Q: The target is an AlpA family phage regulatory protein from Rhodobacterales: MPEHYLADVQPAARYGVHRSTPWRWTKTDPTFPQPIILSPGCTRWKLSDIEAWEEQKAAPVGRETALRSSR

The starting antibody Fv is: VH: EVQLQQSGAELVKPGASVKLSCTASGFSVRYDVIHWVKQRPEQGLEWIGRIYPGKDDIKYDPKFQGKATITADTSSNSAYLQLSSLTSEDTAVYYCSRYLLIIGLDYWGQGTLVTVSA VL: DIQMTQSPSSLSASLGGKVTITCKASQDLDDDVAWYQHKPGKGPRLLIHYASNLQPGIPSRFSGSGSGRDYSFSISNLEPEDIATYYCLQEYSDLTFGGGTKLEIK

Predicted complex (target, then binder):
């Protein structure tokens, strides 16, 4: 599957936060995914890293799969 | 259900050290950030620091550098706060709490009272 | 180093009334403010996150608002269970609590 790359407005909208906030999280929160520099002036988050991070946060003791929530 | 269970009250002498524990159930400390918060009598809440056990990533408020040592043990699903060189200023209730990005400190332990008395 | 100035330090109000508590930050926080209720003998309870978002299970008579450096928290239709100390918390960079507001109901 092709990788999707998110600009800052996309994780910001996804989480209902200010567009500067995902950048701040990369510096302040040890759990949030680091973005990738694709080219000068083009720094993006991999969607797969965002989804993995979300799955980790949603996992209770004794893991559950994301497929149950998608039905 | 998510719970944080803290160790019992401590009565200690000045100059000593104490180590407080915070044990999680309903989630794994490996994947979450645990914060420690101090409340002195008649004073508000103060942030001490936090640990992300999955990367052993620890940060302290500068006021607690050298006073507090935060550790975790993922095998016992616990976090710890050690306080050194105790003085009367360290008499307080100490809380542990889980931090979820976006949400904040959503689950708290019941608190541990530390009393420093000669 | 972010400072949070919470006002007032104490309040007295009547049952069924409304109170408002404010916090002013030393810099813009991009709405990264939470509000907590603290009762003796218990850990604090998260009421509101990201300035205005009510936590699940918290009654709608609790509300939050504000932006930039200026944030407000209100309780309407005060009930006896609302006797507590209330704190704002900035989560923009590290954590800083406001000084707290002790609420009494007469």
């Amino acid at each position: 599957m092709p990788e999707h790359y998110l600009a800052d407005v996309q994780p910001a909208a996804r989480y209902g936060v200010h567009r500067s906030t995902p950048w701040r999280w990369t510096k302040t929160d040890p759990t949030f995914p680091q973005p990738i520099i694709l080219s000068p002036g083009c720094t993006r988050w991999k969607l797969s890293d965002i989804e993995a991070w979300e799955e980790q946060k949603a996992a209770p003791v004794g893991r559950e799969t994301a497929l149950r929530s998608s039905r | 259900e998510v719970q944080l269970q803290q160790s019992g009250a401590e009565l200690v002498k000045p100059g000593a050290s104490v180590k407080l524990s915070c044990t999680a159930s309903g989630f794994s400390v490996r994947y979450d950030v645990i914060h420690w918060v101090k409340q002195r009598p008649e004073q508000g809440l103060e942030w001490i620091g936090r640990i992300y056990p999955g990367k052993d990533d620890i940060k302290y408020d500068p006021k607690f550098q050298g006073k507090a040592t935060i550790t975790a043990d993922t095998s016992s699903n616990s976090a710890y706060l050690q306080l050194s060189s105790l003085t009367s200023e360290d008499t307080a209730v100490y809380y542990c709490s889980r931090y979820l990005l976006i949400i904040g400190l959503d689950y708290w332990g019941q608190g541990t009272l530390v009393t420093v008395s000669a | 180093d972010i400072q949070m100035t919470q006002s007032p330090s104490s309040l007295s109000a009547s049952l069924g009334g409304k109170v408002t508590i404010t916090c002013k930050a030393s810099q813009d926080l991009d709405d990264d403010v939470a509000w907590y209720q603290h009762k003796p003998g218990k850990g604090p309870r998260l009421l509101i996150h990201y300035a205005s978002n009510l936590q699940p299970g918290i009654p709608s008579r609790f509300s939050g608002s504000g932006s930039g450096r200026d944030y407000s928290f209100s309780i309407s239709n005060l009930e006896p269970e609302d006797i507590a100390t209330y704190y704002c918390l900035q989560e923009y960079s590290d954590l800083t609590f406001g000084g707290g507001t002790k609420l009494e109901i007469k």

A: All structures and binding outcomes here are computed predictions, not experimental measurements.

Q: Numbering each chain sequentially, would you keep the VH Y31H variant or drop it?

A: Either way; predicted binding holds level, so the starting design stays. In CDR-H1, His31 rests against target Gln56 as tyrosine does and adds a backbone hydrogen bond to target Lys57. However, the pose shifts and VH Val33 loses target Pro30.

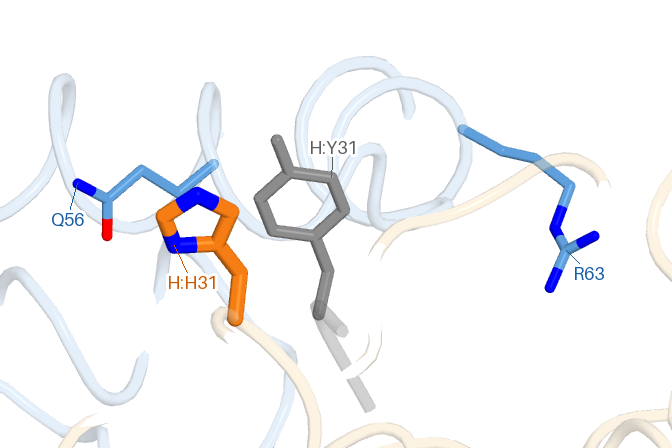
VH Y31H, old side chain gray and new orange, with target Gln56 and Arg63 in blue. These views use one predicted model apiece and draw its polar contacts as dashes; only those that persist from model to model count as bonds in the text.

Q: How does VH Y31H + I102P alter the interaction?

A: The predicted interaction is enhanced, making this the current lead. VH His31 behaves as before, Pro102 in CDR-H3 takes over isoleucine's packing against target Tyr15 and Trp25, VL Tyr50 gains packing against target His18, and VH Lys55 loses its hydrogen bond to target Pro30. Since Y31H alone is neutral, proline probably supplies the gain, alone or with His31, perhaps by stiffening the loop.

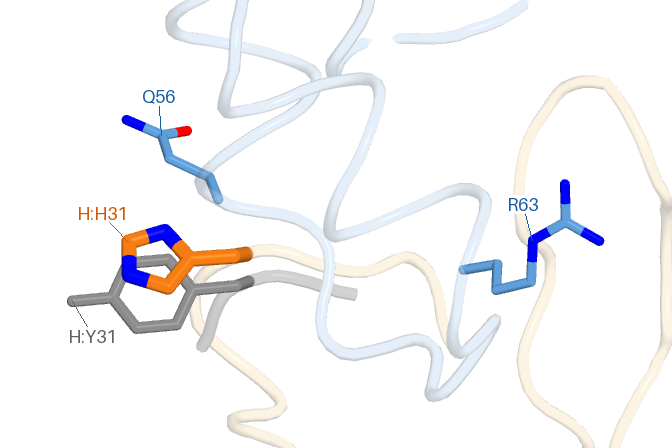
VH Y31H in the double variant, with target Gln56 and Arg63.

Q: Does VH Y52F make the association less stable?

A: No, modelled stability is about the same, and Tyr52 stays. Either ring in CDR-H2 lies against target Pro30 and Thr31, so the hydroxyl seems dispensable.

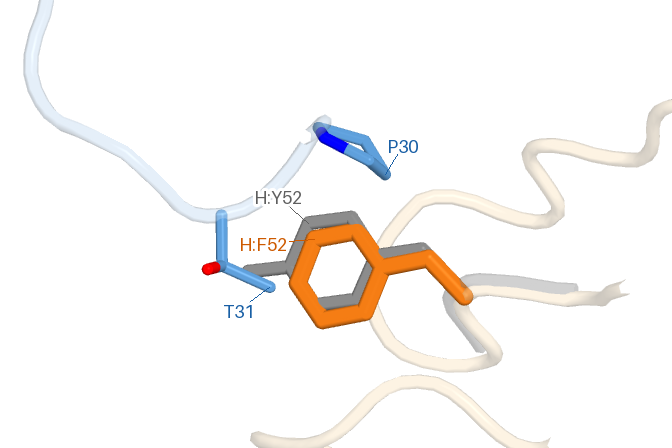
VH Y52F with target Pro30 and Thr31.

Q: Where does VH L101Y land relative to the current lead?

A: Far below it, as predicted. Leu101 in CDR-H3 nestles among target Trp25, Asp29, Phe32 and Trp53. Tyrosine may be too bulky there, but this variant cannot be placed reliably, so its contacts are unknown.

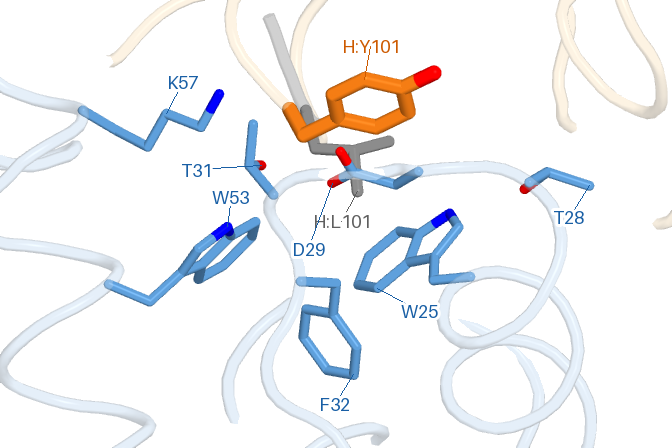
VH L101Y with target residues including Trp25, Asp29, Phe32 and Trp53.

Q: With VH Y107V, should we expect the binder to improve?

A: No, expect no meaningful change. Neither residue at this CDR-H3 position consistently reaches the target, and tyrosine stays.

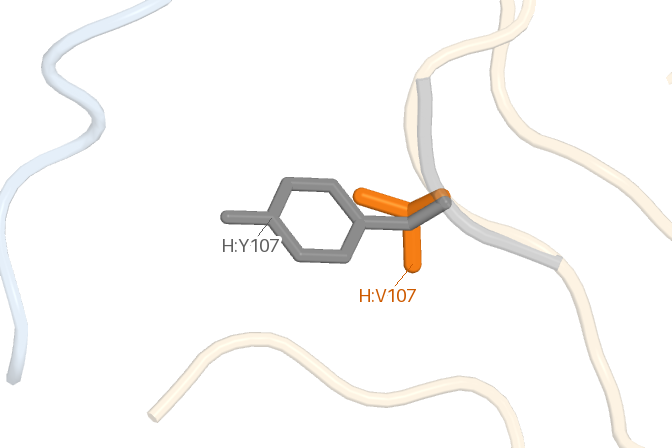
VH Y107V, old binder overlaid on the new pose, with no target residue close enough to draw.

Q: Is VL E91V a downgrade from the current lead?

A: No, it is a predicted lateral move and is not adopted. Neither side chain in CDR-L3 makes lasting target contact, though VL Tyr50 loses its packing against target His18.

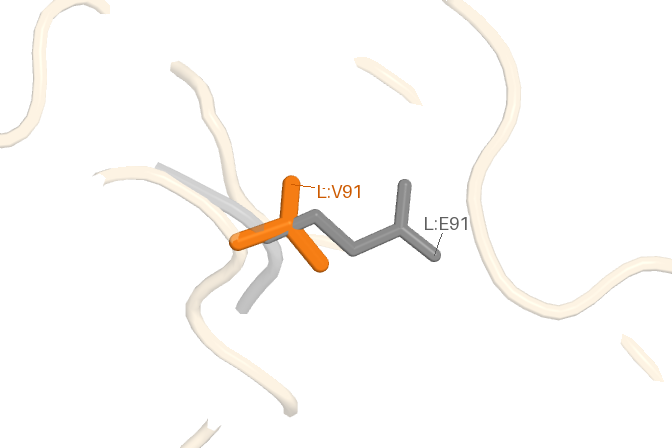
VL E91V, with no target residue close enough to draw.

Q: Would you keep VH Y99P or drop it?

A: Drop it; predicted binding suffers. Tyr99 in CDR-H3 grazes target Asp29, whereas proline holds no contact and the pose moves. VH His31 and Leu100 lose their contacts with target Lys57, and VH Leu101 loses target Trp25. VH Arg98 gains a hydrogen bond to the target's Lys57 backbone and VH Pro102 reaches target Trp53, apparently without compensating. Proline here may distort the loop.

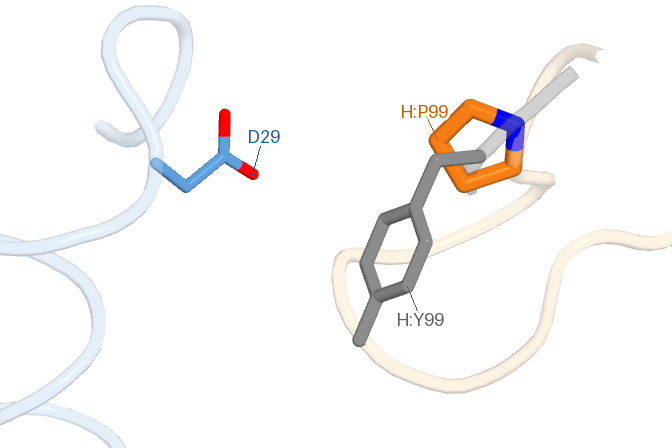
VH Y99P with target Asp29.

Q: How does VH D32F alter the interaction?

A: The computed interaction is enhanced, and the mutation joins the current lead. This CDR-H1 position trades a salt bridge with target Lys57 for packing against it. The ring may cover lysine's hydrocarbon stem while avoiding the cost of stripping water from aspartate.

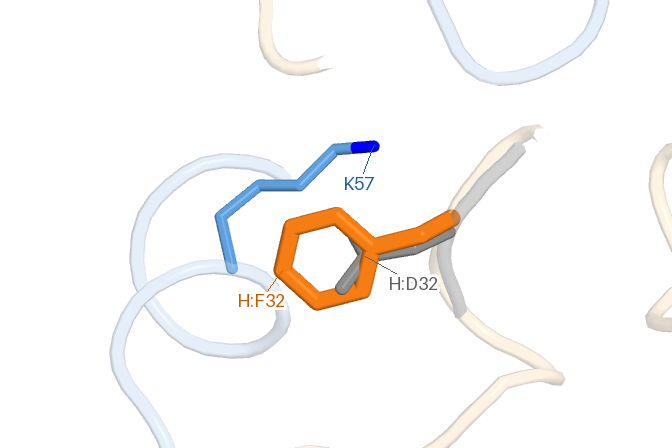
VH D32F with target Lys57, old binder overlaid on the new pose.

Q: Does VL S93D make the association less stable?

A: No, predicted stability is similar, so serine stays. Ser93 in CDR-L3 has no consistent target partner, and aspartate only brushes target Thr28.

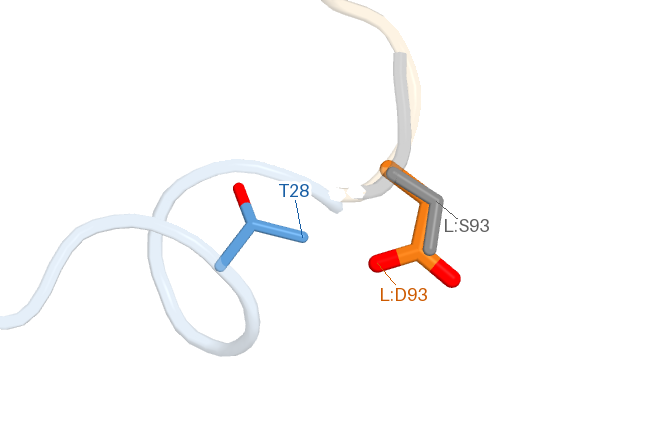
VL S93D with target Thr28.

Q: Where does VH G26N land relative to the current lead?

A: On par in the predictions, and it is not carried forward. Glycine and asparagine at this CDR-H1 position both merely skim target Val61.

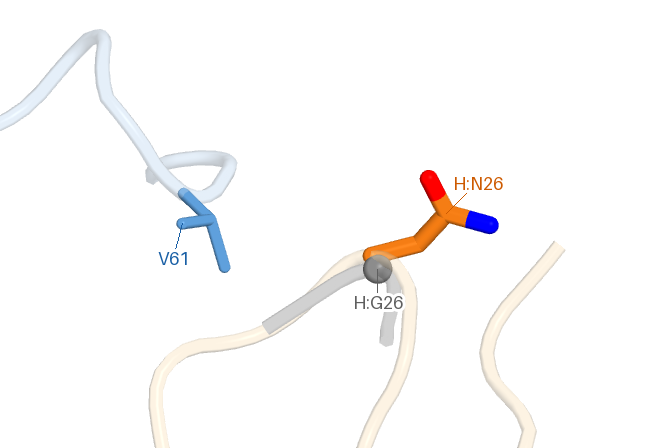
VH G26N with target Val61.

Q: With VH L101G, should we expect improvement?

A: No, expect a decline. Leucine's packing against target Trp25, Asp29, Phe32 and Trp53 dwindles to faint contact with the first two. VH Pro102 picks up target Trp53, but glycine probably leaves the hydrophobic patch underfilled.

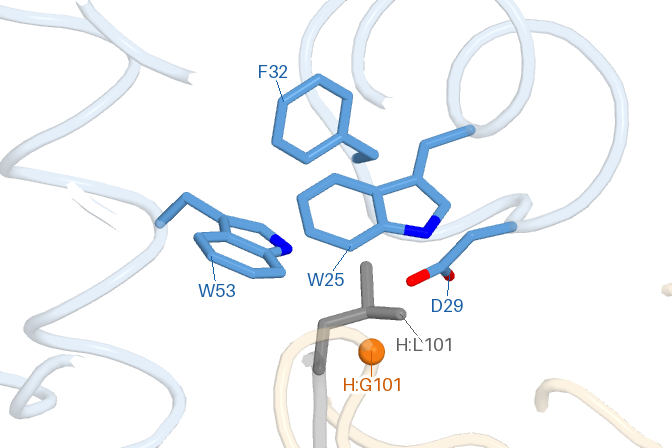
VH L101G with target Trp25, Asp29, Phe32 and Trp53.

Q: Should VH D57Y + VL Y50L be considered a downgrade?

A: Yes, a large predicted downgrade. VH Tyr57 in CDR-H2 still meets target Pro30. VL Leu50 in CDR-L2 keeps target Val17 but lacks tyrosine's hydrogen bond to the target's His18 backbone. VH Arg50 also loses target Pro30, and VL Asp31 its packing against target His18. The missing hydrogen bond may matter, but neither mutation appears alone, so blame cannot be assigned.

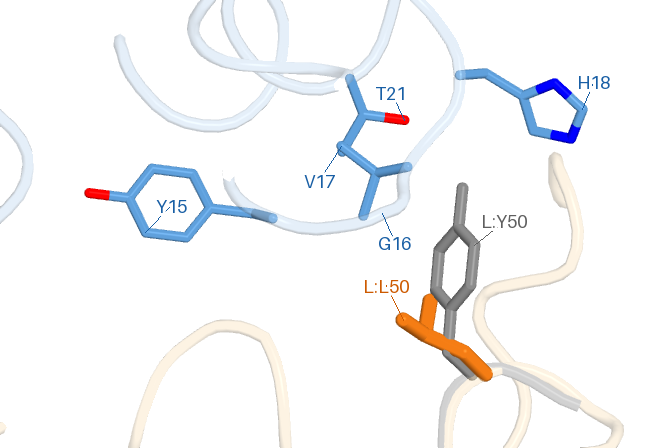
VL Y50L with target Tyr15, Gly16, Val17, His18 and Thr21.

Q: Would you keep VH G26Y or drop it?

A: Either way; predicted binding hardly shifts, and glycine stays. Even this large ring only adds a glancing contact with target Pro60 to the one with Val61, suggesting a peripheral position.

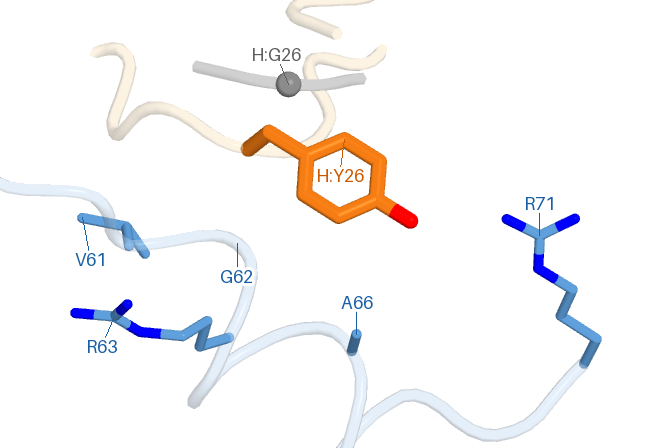
VH G26Y with target residues including Val61, Gly62 and Arg63.

Q: How does VH R30Q + L101F alter the interaction?

A: The modelled interaction is greatly diminished. Neither arginine nor glutamine at CDR-H1 position 30 holds a target contact. VH Phe101 keeps leucine's partners, but VH Leu100 loses target Lys57, and VL Asp30 loses its salt bridge with target Arg24. Crowding by the ring would fit the L101Y result, though R30Q could contribute.

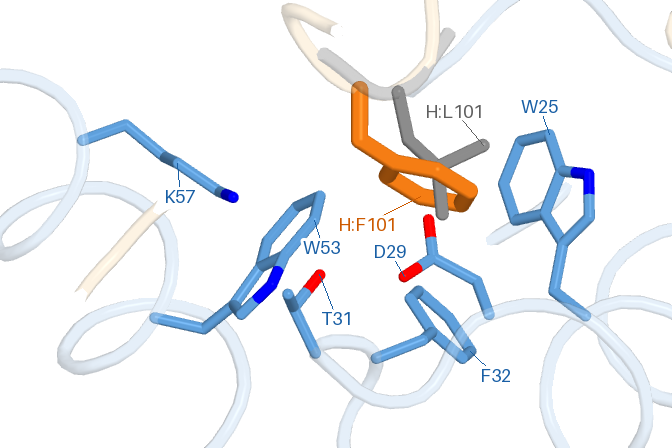
VH L101F with target residues including Trp25, Phe32, Trp53 and Lys57.

Q: Does VH Y99M make the association less stable?

A: No, it is predicted to become more stable, and Met99 enters the current lead. Methionine brushes target Lys57 as well as Asp29, while VH Leu101 loses target Phe32. These contacts do not explain the gain.

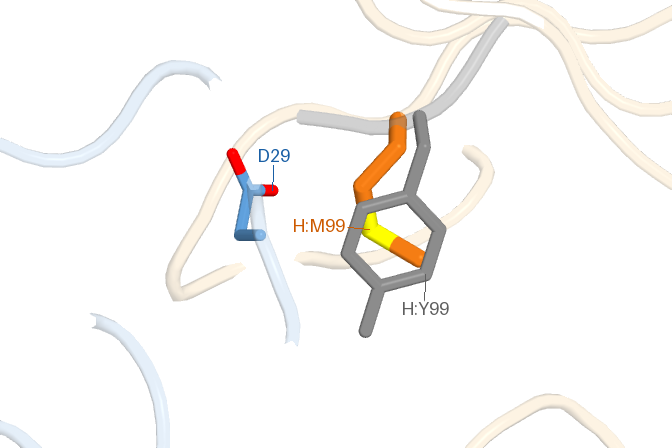
VH Y99M with target Asp29.

Q: Where does VL D32L land relative to the current lead?

A: Far below it in predicted binding. Asp32 in CDR-L1 forms a salt bridge with target Arg24, whereas leucine finds no stable partner. The pose shifts, VH Pro102 loses target Tyr15, and VL Asp31 loses its hydrogen bond and packing with target His18. The charge pair probably anchors this side of the interface.

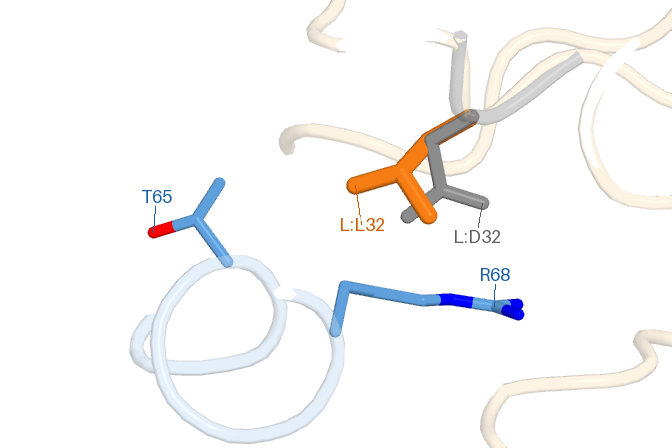
VL D32L with target Thr65 and Arg68, old binder overlaid on the new pose.

Q: Which design is best overall?

A: VH Y31H + D32F + Y99M + I102P, with a confidently modelled interface and far better predicted binding than the start: VH: EVQLQQSGAELVKPGASVKLSCTASGFSVRHFVIHWVKQRPEQGLEWIGRIYPGKDDIKYDPKFQGKATITADTSSNSAYLQLSSLTSEDTAVYYCSRMLLPIGLDYWGQGTLVTVSA VL: DIQMTQSPSSLSASLGGKVTITCKASQDLDDDVAWYQHKPGKGPRLLIHYASNLQPGIPSRFSGSGSGRDYSFSISNLEPEDIATYYCLQEYSDLTFGGGTKLEIK

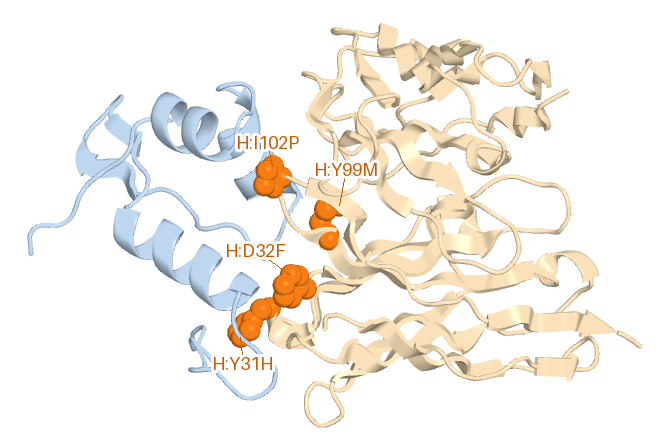
The final complex, target pale blue and binder pale orange, with mutated side chains as orange spheres.

Q: What does this target want from a binder?

A: The predictions favor compact hydrophobic residues against its aromatic patch: VH Leu101 on target Trp25 and Trp53, and VH Pro102 on target Tyr15 and Trp25, with methionine nearby at VH 99. Target Lys57 takes nonpolar packing from VH Phe32 and Leu100, while VH His31 meets target Gln56 and hydrogen bonds to target Lys57 and Glu64. VH Val33, Arg50, Asp57 and an aromatic ring at 52 surround target Pro30.

From VL, they favor polar partners: Asp30 and Asp32 for target Arg24, which also contacts VL Tyr92, and Asp31 and Tyr50 for target His18.

They disfavor glycine or tyrosine at VH 101, proline at VH 99 and leucine at VL 32, along with the pairs VH R30Q + L101F and VH D57Y + VL Y50L. The mutations at VH 26 and 107 and VL 91 and 93 make little predicted difference.